# Fitting a minibinder to the aromatic surface of a repair endonuclease

The surface this binder covers is rich in aromatic side chains, carried on helices and flanked by a loop bearing a methionine. It belongs to the very short patch repair endonuclease of Rubripirellula obstinata.

Target sequence: MASVTAKDTKPELVVRKLVHRLGYRYRLHVADLPGKPDLVFKRLRLVIFVNGCFWHQHRGCRKSKLPTMNRSFWTEKLFRNKQRDKQNKRRLTSLGWTYLVIWECETRRIDRLTEKLSRFLTEQEQHAEETNRH

The starting minibinder, 66 residues long: SRARYERMSREELIAEAERLGREIYRITGGSAEEHENFVDNMRLLDNADLVELLVRLERQLAQVRQ

Computed backbone of the complex, before any changes:
């Protein structure tokens, strides 16, 4: 059995491998969806964003520390990015999509991440089955 | 220098930003951790933002050399 290690793999690849191991099919880079989510599950109307903690400013995370050099440049850039993230999530929701955010730092704890993904996907599968039945 | 940066490839922009940042940290006595974070963070920028950062780094370097 091939193991997934967070140390040697990009966060989005860790998530992709875990989702695939859980038996779910997804598409990558679906155009037209707000924020260009990393994983798209069309049948479930579900997307997963795999966010870098610095770039998307993960609250309370050590990796989201603001740089001291050129602080005003970074403050402005990251604020605009945060506002864009908010807008994209609102647009997704208005289009009937559900989203999950997985943070880069979460991909270092494979067992916890696998459990989180399994629980979330199972809940969405059950919701989709109930809705489609009437 | 903006015009010069705008003609550079992404690899060239990254290398130049790393070079300027290293010199600023050397002169100002910044920590190795701060320099490593700078290098990691600037690689997240697109080319237009890298050009803007480079312009600011040039100004900063000139300031700290006085």
């Amino acid at each position: 059995m091939a193991s997934v290690t967070a140390k040697d793999t990009k966060p989005e690849l860790v998530v992709r491998k875990l989702v695939h191991r859980l038996g779910y099919r997804y598409r990558l880079h679906v155009a037209d969806l707000p924020g260009k989510p990393d994983l798209v599950f069309k049948r479930l109307r579900l997307v997963i964003f795999v966010n870098g903690c610095f770039w998307h400013q993960h609250r309370g995370c050590r990796k989201s520390k603001l740089p001291t050099m050129n602080r005003s440049f970074w403050t402005e850039k990251l604020f605009r990015n945060k506002q864009r993230d908010k807008q994209n999530k609102r647009r997704l929701t208005s289009l009937g999509w559900t989203y999950l955010v997985i943070w880069e730092c979460e991909t270092r704890r494979i067992d916890r991440l696998t459990e989180k993904l399994s629980r979330f996907l199972t809940e969405q599968e059950q919701h989709a089955e109930e809705t489609n039945r009437h | 220098s903006r015009a010069r940066y705008e003609r550079m490839s992404r690899e060239e922009l990254i290398a130049e930003a790393e070079r300027l940042g290293r010199e600023i940290y050397r002169i100002t006595g910044g920590s190795a951790e701060e320099h490593e974070n700078f290098v990691d963070n600037m690689r997240l920028l697109d080319n237009a933002d890298l050009v803007e950062l480079l312009v600011r780094l040039e100004r900063q370097l000139a300031q700290v050399r006085q």

At the outset, binder residues N41, L44 and L45 cover the target's F54, W55 and W74. The binder's helix 4 runs past target F73, with D49 forming a salt bridge to target K77. Binder helices 2, 3 and 4 all converge on the target's M69.

All structures and outcomes here come from computation rather than experiment. Each mutant is made from, and compared with, the best design so far, and its substitutions carry forward only if it does better. Residues belong to the binder unless marked as the target's.

## Around the aromatic patch and along helix 4

What does L44Y/L45W do to the binder's recognition of the target?

Result: Predicted recognition suffers badly. At the end of helix 3, L44 rests against target F54 and W55, while L45, in the following loop, meets target W55, F73 and W74. The mutant cannot be placed reliably on the target. Adding bulky rings may crowd a patch already full of them.

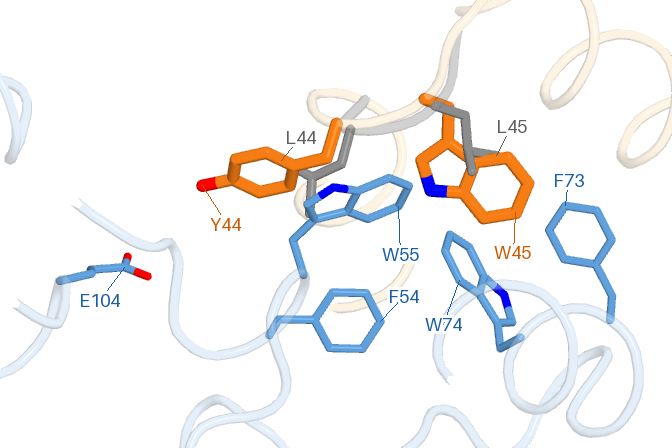
L44Y/L45W laid onto the earlier pose near target F54, W55, F73, W74 and E104, with old side chains gray, new ones orange and target residues blue. The close-ups each come from a single predicted structure, whose polar contacts are dashed; only those that persist from model to model count as bonds in the text.

Would swapping the starting design for L45V/L53V improve our hit?

Result: No, it is predicted to be a lateral change. The binder adopts a different pose, in which the shorter V45 keeps target W55 but loses F73 and W74. On helix 4, position 53 trades target N70 and F73 for W55 and W74. That rearrangement may compensate for the smaller side chains, but the leucines stay.

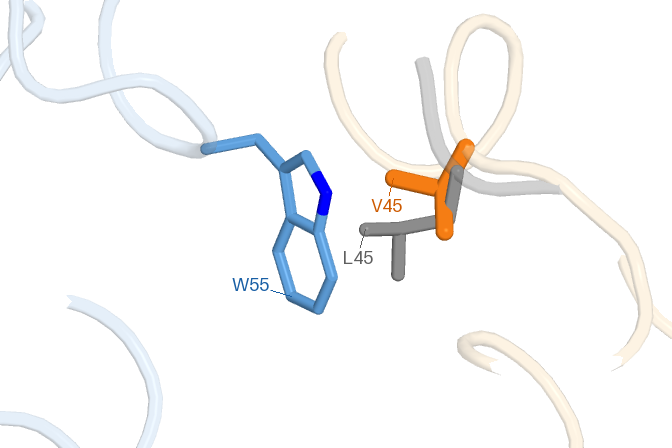
L45V beside target W55, with the old binder laid onto the new pose.

Does L44I/R56F hold on to the target more tightly?

Result: Seemingly not; its modelled grip loosens. Isoleucine moves the branch point of residue 44 closer to the backbone. On helix 4, R56 lies against target F73 and hydrogen-bonds to target S72, a bond that a phenylalanine side chain cannot make. No dependable pose emerges to show which change matters.

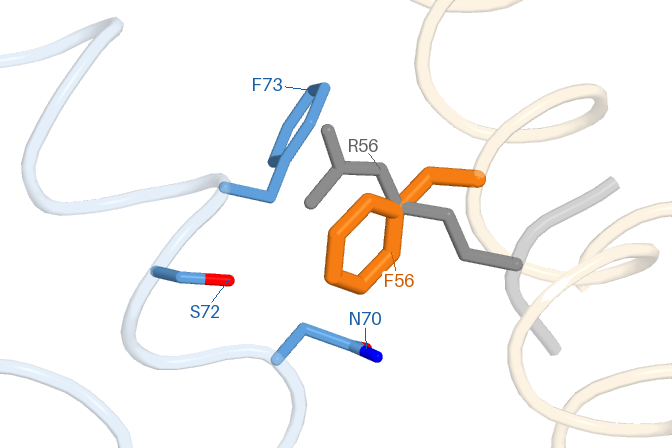
R56F with target N70, S72 and F73.

How does L45Y/D49W affect recognition?

Result: Computed recognition falls sharply. Tyrosine brings a larger, more polar side chain to the leucine's place among the target's rings, and tryptophan removes the charge that pairs with target K77. Crowding and the lost salt bridge are both plausible causes, although the mutant's position is too uncertain to tell.

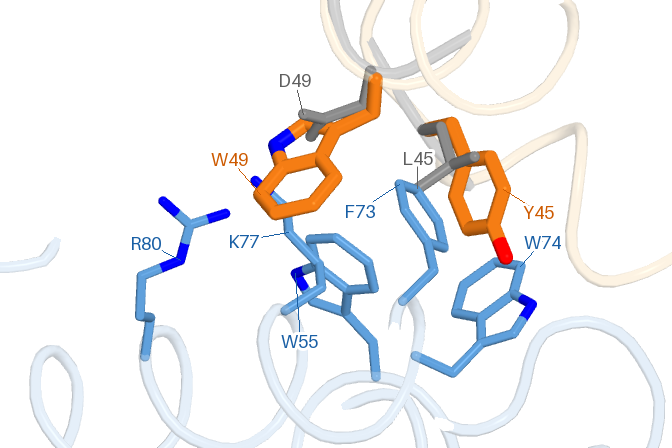
L45Y/D49W laid onto the earlier pose near target W55, F73, W74, K77 and R80.

Would L57F/Q60L be a step up from the starting design?

Result: No, it is a large predicted setback. Both original helix 4 residues touch target M69, and Q60 also hydrogen-bonds to target N70. The mutant adds bulk, gives up the bonding amide and has no convincing placement. Simply surrounding the methionine with more hydrophobic surface does not appear to be enough.

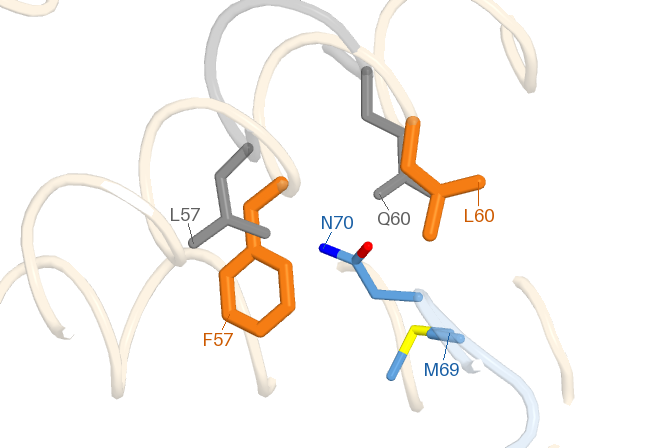
L57F/Q60L with target M69 and N70.

## Helix 3 and its neighbours

Does E18R/L44K give a tighter hold?

Result: Apparently not; the predicted hold weakens. E18, on helix 2, has no lasting contact with the target, whereas L44 touches target F54 and W55. Both substitutions make the binder more positive. Lysine may be a poor match for this edge of the patch, but without a trustworthy pose that remains a guess.

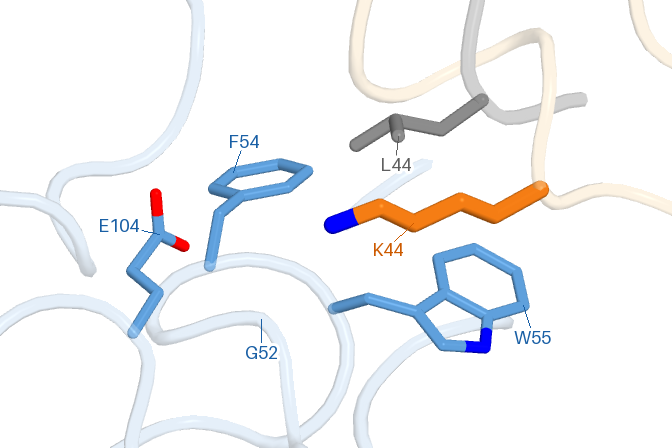
L44K with target G52, F54, W55 and E104.

What is the effect of I14K/N41L on recognition?

Result: Predicted recognition improves, and both substitutions carry forward. Position 14, on helix 2, makes no steady contact before or after. On helix 3, L41 keeps the asparagine's contacts with target F54 and W74 and also reaches target P67. A nonpolar side chain among these rings is the likelier source of the gain, though it is not tested alone.

Elsewhere, R56 gains a salt bridge to target E76, while L53 loses touch with target N70 and Q60 with target M69.

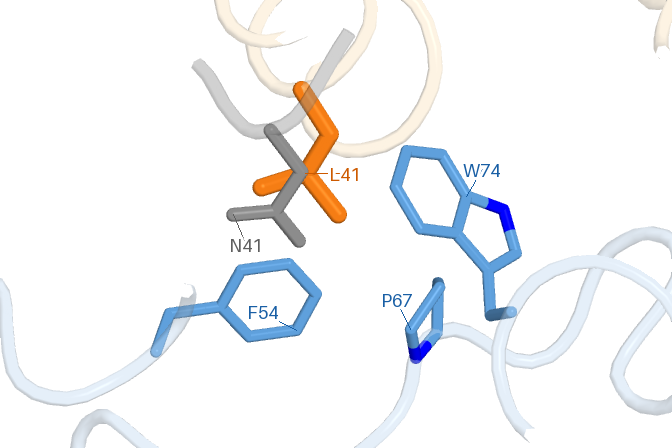
N41L with target F54, P67 and W74.

Would replacing the best design so far with L44E/E52M improve our hit?

Result: Yes, it is a predicted improvement, and both substitutions are kept. E44 gives up the leucine's contact with target F54, but stays against target W55 and adds a hydrogen bond to it. Tryptophan has a ring NH as well as a greasy face, which may explain why an acceptor suits this spot. On helix 4, M52 only grazes target F73, where glutamate made fuller contact. Meanwhile, F38 picks up target W74.

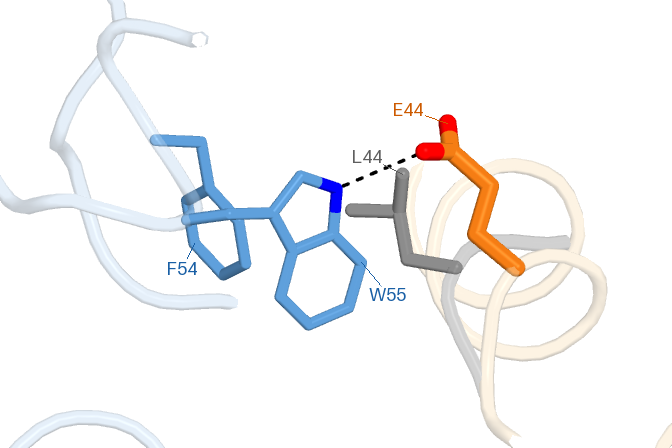
L44E with target F54 and W55.

Does F38N/D49N grip the target more firmly?

Result: Seemingly not; its computed grip is far looser. F38 reaches from helix 3 to target M69 and W74, and D49 at this stage forms salt bridges with target K77 and R80. Asparagine supplies neither the broad ring nor the negative charge. Either loss could explain why the mutant finds no reliable pose.

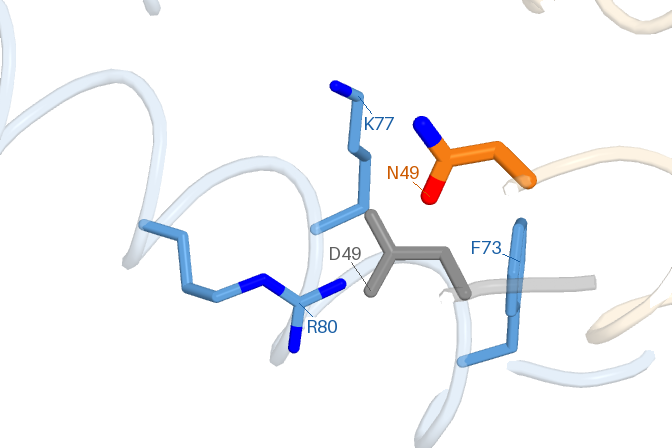
D49N with target F73, K77 and R80.

How well does the binder recognise the target with E34L/M52F?

Result: Recognition suffers greatly in the prediction. E34, on helix 3, touches target T68 and hydrogen-bonds to it, which leucine's side chain cannot do. Position 52 exchanges a flexible chain that brushes target F73 for a rigid ring. The modelled complex is too uncertain to divide the blame.

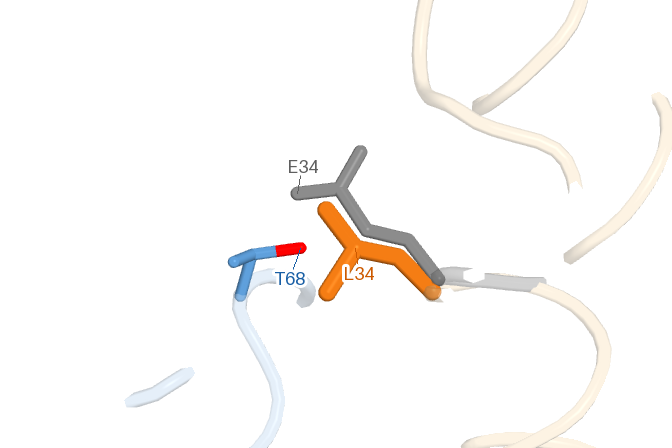
E34L laid onto the earlier pose beside target T68.

## The nonpolar middle and its rim

Would moving to L53I/L57M give us a better hit?

Result: No, the prediction is a major setback. On helix 4, I53 keeps target F73 and adds N70 and W74, but M57 only skims target M69 and N70, where leucine sat against M69. L45 gains target K77 and D49 gains target F73. However, Y25 loses its hydrogen bonds to target T68 and the M69 backbone, and F38 loses target W74. These conservative substitutions seem to unsettle the fit well beyond their own positions.

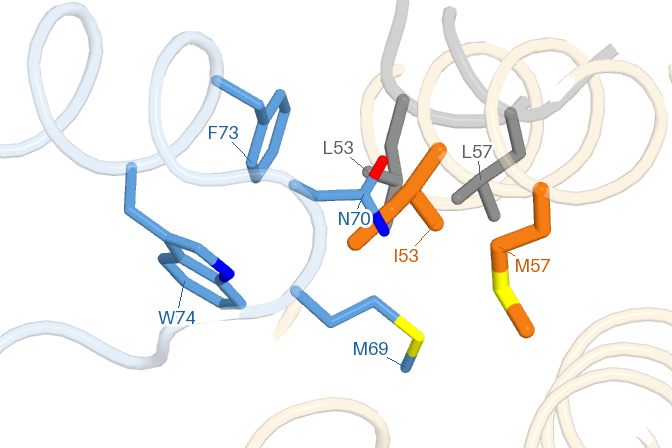
L53I/L57M with target M69, N70, F73 and W74.

Does A3E/M52E cling more tightly?

Result: Seemingly not; its predicted grip stays similar, so neither substitution is kept. Position 3, on helix 1, has no steady target contact either way, and restoring E52 restores fuller contact with target F73. Since methionine and glutamate look interchangeable here, the earlier gain from L44E/E52M probably comes from E44.

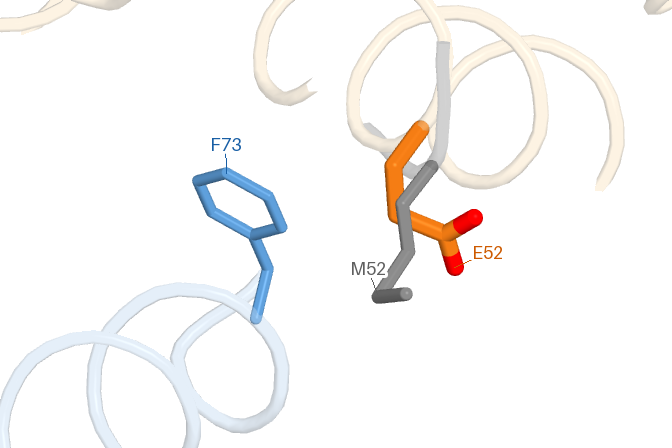
M52E with target F73.

What happens to recognition with L41M/L45M?

Result: Modelled recognition drops steeply. Between them, these leucines cover target F54, W55, P67, F73 and W74. Methionine is also hydrophobic, but it is longer and more flexible, and the mutant has no well-defined placement. The patch may depend on side-chain shape as much as on greasiness.

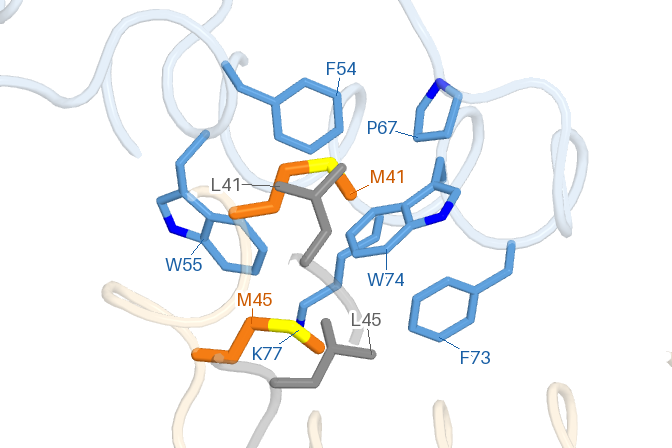
L41M/L45M with target F54, W55, P67, F73, W74 and K77.

Would trading the best design so far for G21Y/L41N pay off?

Result: No, it is a severe computed setback. Asparagine returns a polar group to the site beside target F54, P67 and W74. On helix 2, a large ring replaces a glycine that just brushes target M69. Poorer nonpolar contact at 41 would fit the earlier result, but crowding at 21 could also contribute, and there is no credible pose to consult.

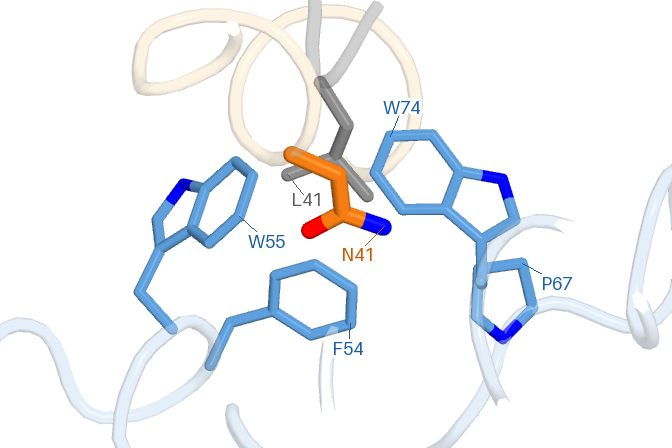
L41N with target F54, W55, P67 and W74.

## Around the target's methionine loop

Does F38Y/E44M hold the target more securely?

Result: Apparently not; the predicted hold is much weaker. Y38 still meets target M69 and W74, and M44 still touches target W55, though without the hydrogen bond. Further away, Y25 loses its bonds to target T68 and the M69 backbone, and Q60 loses its bond to target N70. The missing polar contacts offer a likely explanation, with either substitution potentially responsible.

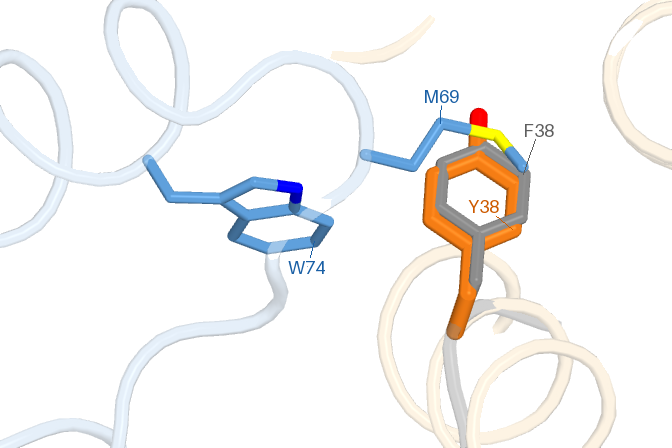
F38Y with target M69 and W74.

How does Y25F/E34L change recognition?

Result: Predicted recognition suffers. On helix 2, F25 stays against target M69 but lacks the hydroxyl that bonds to target T68 and the M69 backbone. L34 likewise loses its hydrogen bond to target T68 and hardly reaches that residue. The loop seems to favor keeping a polar partner.

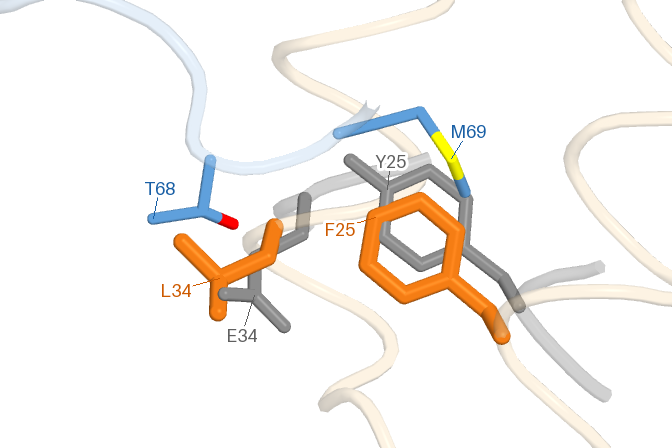
Y25F/E34L with target T68 and M69.

Would swapping the best design so far for Y25H/H35F improve our hit?

Result: Yes, an improvement is predicted, and both substitutions are kept. H25 gives up the tyrosine's hydrogen bonds and has only a glancing contact with target M69. On helix 3, F35 now settles against that methionine, where histidine had no steady contact. R56 also gains a backbone hydrogen bond to target N70. Aromatic rings pair well with methionine, so F35 may more than repay the loss at 25, although the two are not tested separately.

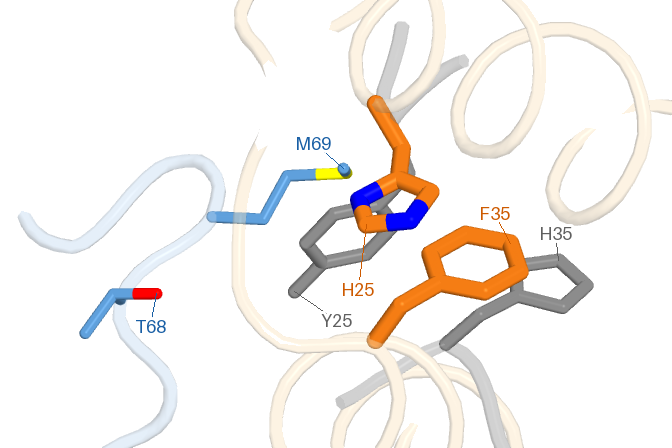
Y25H/H35F with target T68 and M69.

## The whole interface

The best design overall carries I14K/Y25H/H35F/N41L/L44E/E52M. It is predicted to be far better than the starting design, and its interface is modelled with confidence.

Final sequence: SRARYERMSREELKAEAERLGREIHRITGGSAEEFENFVDLMRELDNADLVMLLVRLERQLAQVRQ

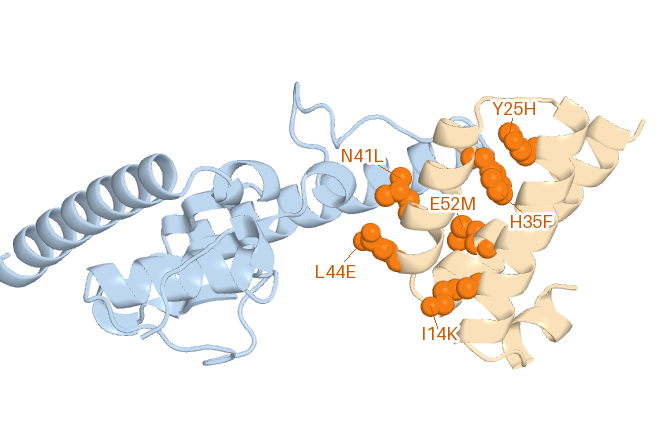
The final complex, with the target pale blue, the binder pale orange and side chains that differ from the start as orange spheres.

## What this target wants from a binder

The predictions favor a closely fitted nonpolar centre. Leucines at 41, 45 and 53 cover the target's aromatic patch, while I24, F35, F38 and L57 surround target M69, with F38 also reaching target W74.

Around that centre, they favor polar partners: E44 for target W55, E34 for target T68, D49 for target K77, R56 for target E76 and Q60 for target N70. Position 52 appears to accept either methionine or glutamate, and the hydrogen bonds of Y25 look dispensable when H25 arrives together with F35.

Because the substitutions come in pairs, the warnings are tentative. The predictions disfavor mutants that put large rings at 45, replace both L41 and L45 with methionine, combine I53 with M57, or strip the rim of its charges and hydrogen bonds. Added hydrophobicity is expected to help only where its shape fits.